# Reshaping a minibinder against a DUF2861 protein

The target was a DUF2861 domain-containing protein from Chromobacteriaceae.

Target sequence, possibly a single domain: MRPPFWLALAWAAQAAAAPLLPATPLEPAYHALLSGDRAGAWRQLDALGAAMSSAAQRQAWLTLQRELASGQCGRDAPAAPPAWLGDLELDLIQRDIPLSRVYNVRLNGVSPRRDLRWSLRLPDGRELFAGAKTRYDGRQFELESEDQAAALPPGVYRLTAQSGGETWRQDLSLPGMAAQDWLRRDGRKLAPRPPTQPSACPRPWLEQALLSQPDFELRWWQRRELGQTLRWPANPGEKLWASVSLLRAEFRGPIAVRQIHRVAAPLSQF

Starting minibinder: MSRRFPSYEERKKLQPGFYEFKASKPAPTKKREIDRESLLRALEEGAAKVPGGIPDDLQWLEILIAWFRRQR

Structure prediction before any mutation:
């Protein structure tokens, strides 16, 4: 006769010292969360990227990341940009264009520096900012990765900034961006289907933009709330590229992390 | 070069609620003691519901998170 599972589990846990939880790579993150040490849980999550070898472990990591983010929208994560970097926003972008879906990442912020060099490594180590050039407008900067066909996986990304001889490195546990249908085209209509957001996070919102062709210079831009009618300004006959984006925001400390589902096409298709 | 996105200052003007939220600070959290007996009971009860009686890593985490939410 086998002993009941309850007795075996209770025996093992009562005999163990501090760790009560199953011995998995995720145990230190679980323990920190359960103890109310949310910053510690974020640190443990950030440390675990390479240790997850199975689909169940990766899904468990993502579930834990979502639970941590639901508390304070990731604002309690311990990311600490240096004084020469402010207002960092990291965008994880799915872009649906006619006959295609591509993904890319955009980073923007504020800095007095003019020699910023950036790296953003995927969980598998691939560099997203290969060949990317930082553009400056006053104290603001921006750069974008090239487009890729592959979705942006959830996991630990490594963000690195250099200026002069200074280096700042930050690991970020990110939700990624995979095939989303937050904006669904139904004929000529574009129907928002926003994701669920924790109450600690900002509500998702919409943005409309018009860009010139062929130079893709911004001509017009407007924030919309979910439920607002999407209206375009009068078009004086110029060929324009149009986009509608649904944005969901979280944070890692002071860094905004935004997931963006964008539908873009010539304006005539809206 | 050409600008494809509104500036930070333009976004702050047009979206003041998000940027006020972004600038705010989170509330501090306090550590707390784990109720070991309650946790062990939850682990045992949750594992008994799994076919074969041996949860995988995701199933363990789901049991733990369910217990954690009940402690709040």
């Amino acid at each position: 006769m086998r002993p009941p599972f309850w007795l075996a589990l209770a025996w093992a846990a009562q005999a163990a010292a501090a760790p009560l939880l199953p011995a998995t790579p995720l145990e230190p993150a679980y323990h920190a969360l359960l103890s109310g040490d949310r910053a510690g849980a974020w640190r443990q999550l950030d440390a675990l990227g390479a240790a997850m070898s199975s689909a169940a472990q990766r899904q468990a990591w993502l579930t834990l990341q979502r639970e941590l983010a639901s508390g304070q929208c990731g604002r309690d994560a311990p990311a600490a940009p240096p004084a020469w970097l402010g207002d960092l926003e990291l965008d994880l972008i799915q872009r649906d264009i006619p006959l295609s879906r591509v993904y890319n990442v955009r980073l923007n912020g504020v800095s007095p520096r003019r020699d910023l060099r950036w790296s953003l490594r995927l969980p598998d180590g691939r560099e997203l900012f290969a060949g990317a050039k930082t553009r400056y407008d006053g104290r603001q900067f921006e750069l974008e990765s090239e487009d890729q066909a592959a979705a942006l996986p959830p996991g630990v990304y490594r963000l690195t900034a250099q200026s002069g001889g200074e280096t700042w490195r930050q690991d970020l546990s990110l939700p990624g961006m995979a095939a989303q249908d937050w904006l669904r085209r139904d004929g000529r209509k574009l129907a928002p289907r926003p994701p669920t957001q924790p109450s600690a996070c900002p509500r998702p919102w919409l943005e409309q933009a018009l860009l010139s062709q062929p130079d893709f210079e911004l001509r017009w831009w407007q924030r919309r709330e979910l439920g607002q009618t999407l209206r375009w300004p009068a078009n004086p006959g110029e060929k324009l590229w149009a986009s509608v984006s649904l944005l969901r925001a979280e944070f890692r400390g002071p860094i905004a992390v935004r997931q963006i589902h964008r539908v873009a096409a010539p304006l005539s298709q809206f | 070069m050409s600008r494809r996105f509104p500036s930070y200052e333009e976004r702050k003007k047009l979206q003041p609620g998000f940027y006020e939220f972004k600038a705010s600070k989170p509330a501090p959290t306090k550590k707390r003691e784990i109720d070991r007996e309650s946790l062990l009971r939850a682990l045992e009860e949750g594992a008994a519901k799994v076919p074969g009686g041996i949860p995988d890593d995701l199933q363990w985490l789901e049991i733990l998170i369910a217990w954690f939410r009940r402690q709040r």

Every structure and outcome here reflects a computed picture of the interface, and none was measured at the bench.

## The start of helix 4

The first step changed binder Asp57 to Asn. The aspartate lay against target Thr24 and Gln57 and hydrogen-bonded to the latter. The variant underperformed in silico, so the starting design remained the template, the best design so far on which each step was built. The variant could not be placed reliably, leaving no new contacts to inspect. Since Asn is nearly the same size, the charge or hydrogen-bonding pattern of Asp may have mattered.

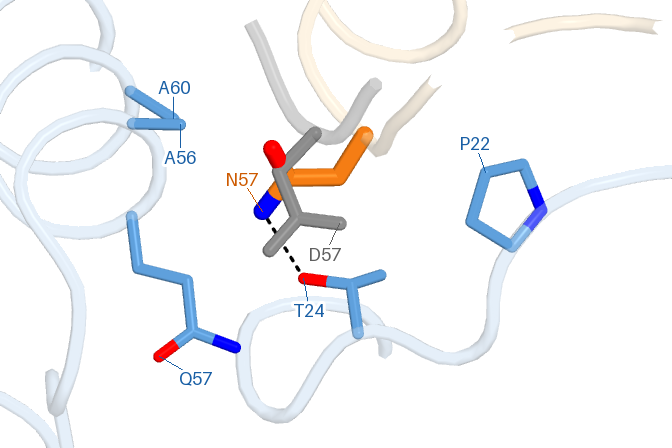
Binder Asp57 to Asn, with the old side chain in gray, the new one in orange, and target residues including Thr24, Ala56 and Gln57 in blue. Only one of the repeated predictions is pictured each time, with dashes for its possible hydrogen bonds; the description keeps to bonds found in a majority of the models.

Next, binder Trp60, which rested on target Pro22, went to Ser. This was predicted to impair binding and was dropped. No dependable pose emerged, but an indole offers proline a broad nonpolar face that a small, polar serine probably could not replace.

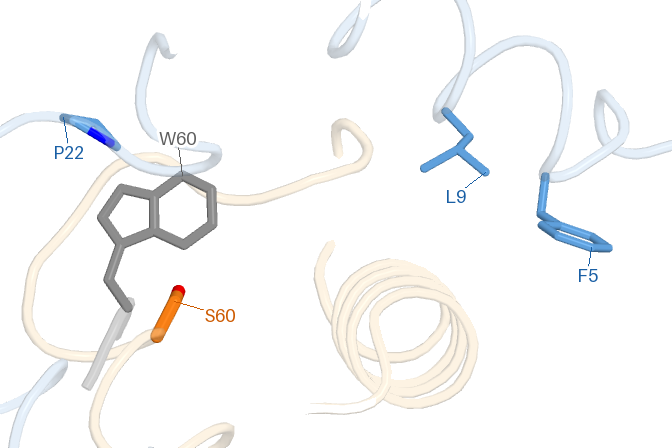
Binder Trp60 to Ser, near target Phe5, Leu9 and Pro22.

## Helix 2 and the following loop

One step combined binder Phe18 to Ile with Ser24 to Ala. Phe18 sat among target Pro202, Trp205, Ala249 and Phe251, while Ser24, in the loop, hydrogen-bonded to target Arg75 through both backbone and side chain. The modelled interface came out about level, and the template stayed.

Ile18 kept only Trp205 and Ala249, and Ala24 hardly reached Arg75. Elsewhere, binder Lys22 lost its salt bridge to target Glu89, and binder Arg4 met target Phe216. The contacts did not clearly explain why these losses cost so little.

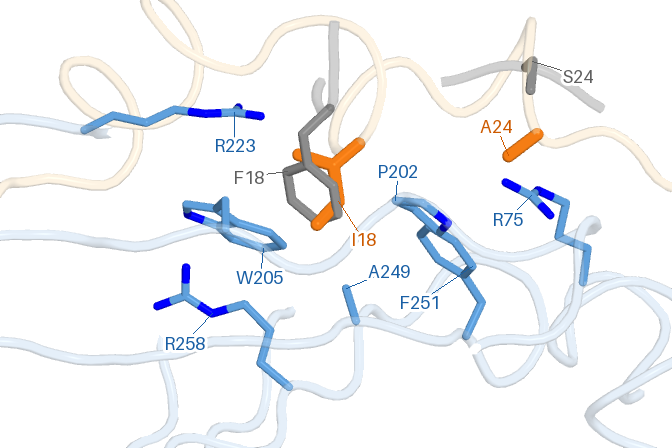
Binder Phe18 to Ile and Ser24 to Ala, with target Arg75, Pro202, Trp205, Ala249 and Phe251.

## Helix 4 and the amino terminus

Binder Leu64, which leaned on target Tyr30 from the middle of helix 4, was changed to Arg. The variant underperformed badly in silico and was discarded. It gave no trustworthy pose, probably because a long, charged side chain is costly to bury against a largely nonpolar surface.

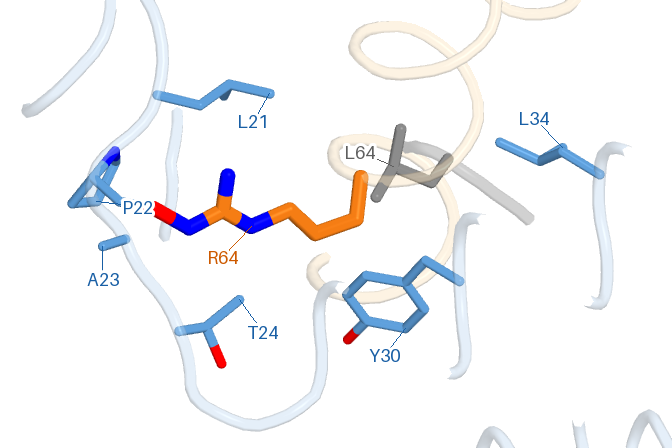
Binder Leu64 to Arg, facing target Leu21, Pro22, Tyr30 and Leu34.

The following step paired binder Met1 to Trp with Arg69 to Tyr. Met1 only grazed target Arg135, whereas Arg69 formed a salt bridge with target Glu67. Together the changes were expected to hurt severely, and neither was kept. The binder's placement became uncertain. Losing the salt bridge was a plausible cause, but its effect could not be separated from that of the bulky terminal tryptophan.

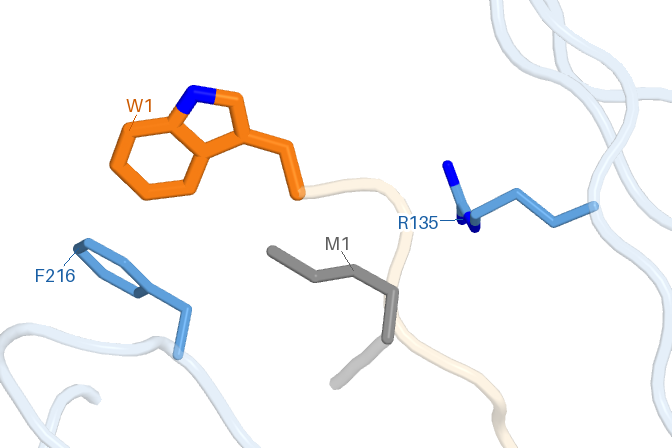
Binder Met1 to Trp, with the variant laid onto the template's pose, near target Arg135 and Phe216.

Binder Leu64, still against target Tyr30, was then changed to Ile. This variant outperformed the template in silico and replaced it. Ile64 held Tyr30 and also reached target Leu34. Farther away, binder Phe5 met target Glu144 and binder Phe21 left target Cys201. Taken with the arginine result, this suggested a site suited to nonpolar side chains, where branching nearer the backbone gave a closer fit.

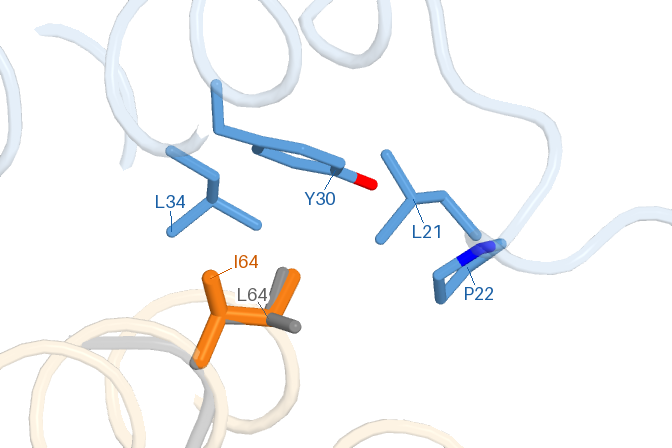
Binder Leu64 to Ile, among target Leu21, Pro22, Tyr30 and Leu34.

## The loop before helix 3

On the new template, binder Ile34 was changed to Gln. The isoleucine touched target His31 and Leu34. The modelled interface deteriorated sharply, so Ile34 stayed. Without a reliable pose the cause could only be inferred: a polar amide probably made a poor cover for target Leu34, part of the same nonpolar patch that helix 4 used.

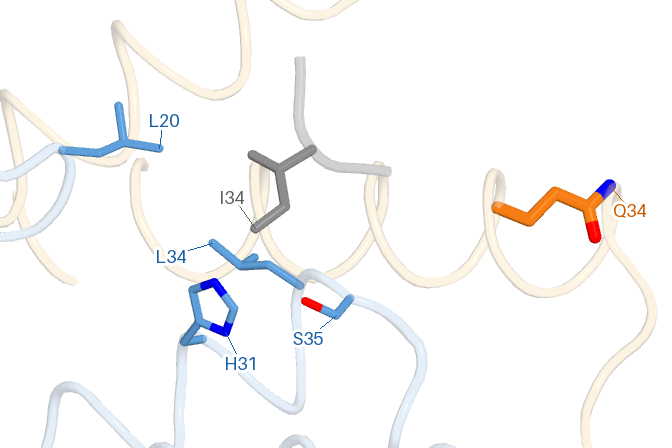
Binder Ile34 to Gln, with the variant laid onto the template's pose, beside target Leu20, His31, Leu34 and Ser35.

## Helix 4 and the loop after helix 1

Binder Leu61, in contact with target Tyr30, Ala60, Thr63 and Leu64, went to Ala. The change was predicted to improve binding greatly and entered the template.

Ala61 touched only Tyr30 and Ala60, but other contacts rearranged. Binder Ile64 gained target Leu21, and binder Leu39 traded target Leu21 for Leu34. Binder Asp57 lost its hydrogen bond to target Gln57, which therefore seemed dispensable, and binder Leu58 left target Ala60. Leucine may have been too bulky here, with alanine letting the neighbouring side chains settle more comfortably.

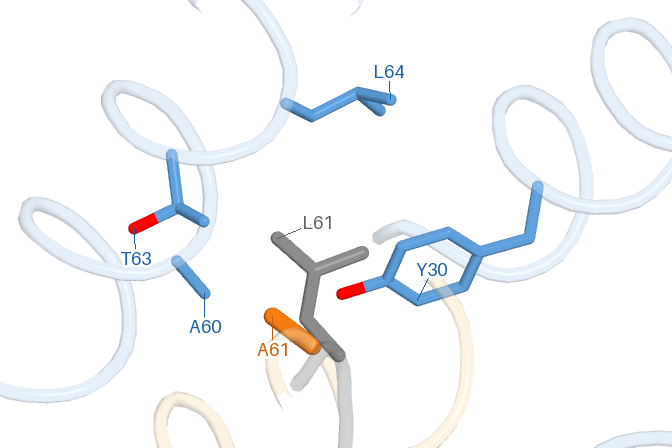
Binder Leu61 to Ala, opposite target Tyr30, Ala60, Thr63 and Leu64.

The next step joined binder Gln15 to Asn with Phe68 to Ala. Gln15, in the loop, hydrogen-bonded to target Glu207 and lay along Trp221 and Arg223. Phe68, on helix 4, covered target Leu33, Leu34 and Glu67. The modelled interface improved, and both changes were carried forward.

Asn15 gave up Glu207 and Trp221 but stayed against Arg223 and hydrogen-bonded to it, while Ala68 merely brushed the leucines. Binder Leu43 moved from target Pro22 to Trp6, and binder Arg11 left target Trp221. The shorter amide may have suited Arg223, or helix 4 may have benefited from less bulk, but neither change was tested alone.

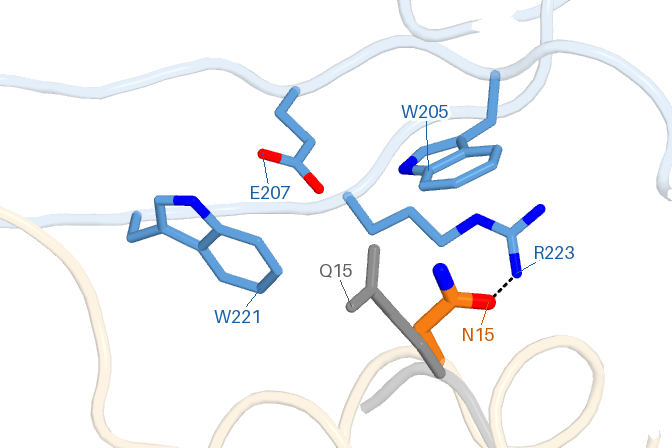
Binder Gln15 to Asn, with target Trp205, Glu207, Trp221 and Arg223.

## Helices 2 and 3

Binder Lys22 was changed to Met. From helix 2, the lysine formed a salt bridge with target Glu89, hydrogen-bonded to the backbone of Asp87, and ran alongside Asp87, Phe251 and Ala256. Predicted binding was essentially unchanged, and the template kept Lys22.

Met22 preserved the packing without the polar bonds, while binder Leu43 and Trp60 lost target Trp6. Much of the lysine's contribution may therefore have come from its long aliphatic stem.

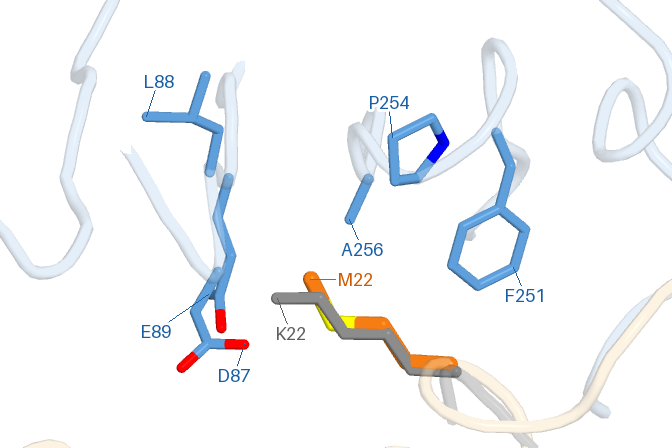
Binder Lys22 to Met, beside target Asp87, Glu89, Phe251 and Ala256.

On helix 3, binder Leu43, which touched target Trp6, went to Tyr. This was expected to hurt and was set aside. Tyr43 found no consistent partner, and binder Ile64 lost target Leu21, although binder Asp57 regained its hydrogen bond to target Gln57. The larger, rigid ring probably could not fit where leucine had.

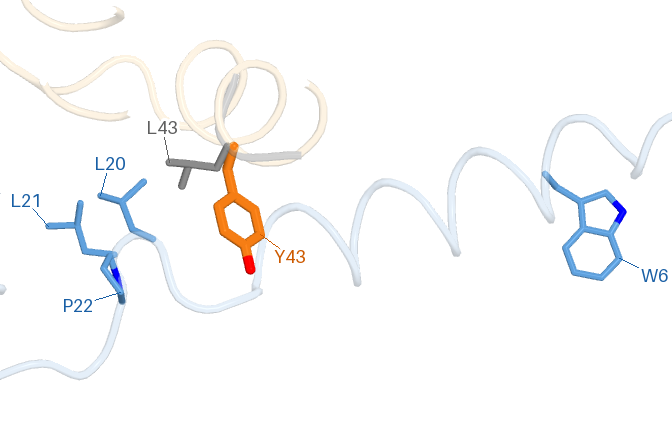
Binder Leu43 to Tyr, near target Trp6, Leu20, Leu21 and Pro22.

## The contact face of helix 4

Another step combined binder Ala61 to Leu with Ala68 to Val. Ala61 sat against target Tyr30 and Ala60, and Ala68 lay at the fringe of target Leu33 and Leu34. In silico, the pair underperformed by a wide margin, so both alanines stayed.

Leu61 recovered target Thr63 and Leu64 just as binder Ile65 lost them, and Val68 reached Leu34. New contacts elsewhere, including a salt bridge from binder Lys31 to target Asp37, did not compensate. The earlier single change at position 61 pointed to crowding by leucine, though valine may have contributed.

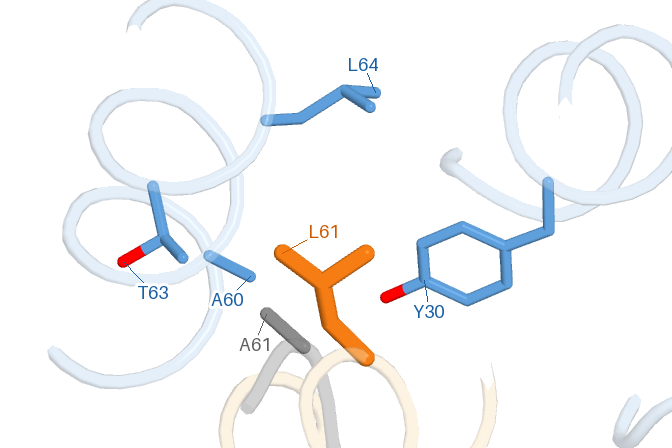
Binder Ala61 to Leu, opposite target Tyr30, Ala60, Thr63 and Leu64.

## Helix 2 beside target Arg75

Binder Phe21 was changed to Tyr. It nestled among target Arg75, Pro202 and Phe251, with its backbone hydrogen-bonded to Arg75. The change was expected neither to help nor to hurt, and was not adopted. Tyr21 retained those contacts and added a hydrogen bond to the backbone of target Ala200, which perhaps only repaid the cost of taking its hydroxyl out of water.

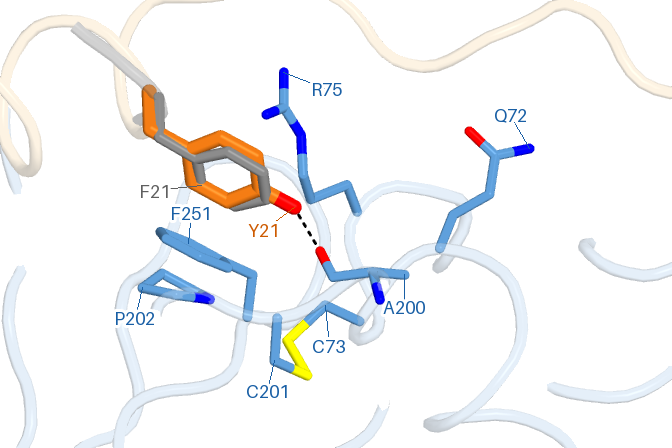
Binder Phe21 to Tyr, with target Arg75, Ala200, Pro202 and Phe251.

Binder Phe21, with the same target neighbours, was also changed to Leu. The variant roughly matched the template in silico, and Phe21 remained. Leu21 still touched target Arg75, Pro202 and Phe251 but lost the backbone hydrogen bond, while binder Lys22 gained one to the backbone of target Leu88. Some distant packing, on target Trp6 and Leu218, also lapsed. Nonpolar bulk seemed sufficient here, with or without a ring.

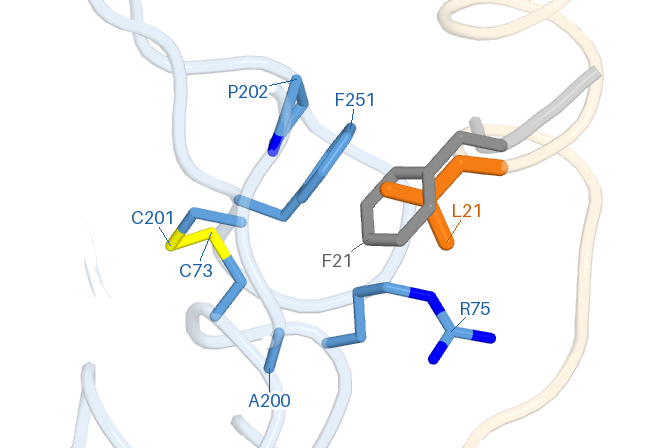
Binder Phe21 to Leu, with target Arg75, Pro202 and Phe251.

## The whole interface

The best design carried Gln15 to Asn, Leu61 to Ala, Leu64 to Ile and Phe68 to Ala. It far outperformed the start in silico, and its interface was predicted with confidence.

Its sequence: MSRRFPSYEERKKLNPGFYEFKASKPAPTKKREIDRESLLRALEEGAAKVPGGIPDDLQWAEIIIAWARRQR

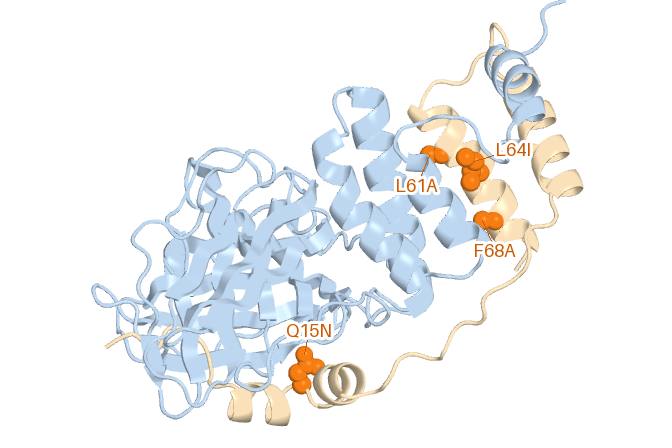
The whole final complex, with the target in pale blue, the binder in pale orange, and side chains that differ from the start as orange spheres.

The predictions favored a closely fitted nonpolar surface over target Leu21, Tyr30 and Leu34 and their neighbours. On the binder, that meant isoleucine at 34 and 64, leucine at 43, tryptophan at 60 and, most clearly, a small residue at 61. Asp was preferred to Asn at 57. Asn15 beside target Arg223, a small residue at 68, and Arg69 opposite target Glu67 were supported only by paired changes.

Around target Pro202 and Phe251, the modelled interface was more tolerant. Binder position 21 accepted Phe, Tyr or Leu, position 22 accepted Lys or Met, and position 18 accepted Phe or, in a paired change, Ile, all of which preserved nonpolar contact.

The predictions argued against polar or charged replacements at binder positions 34, 60 and 64, and against extra bulk at 43 and 61, even where the larger side chain touched more of the target.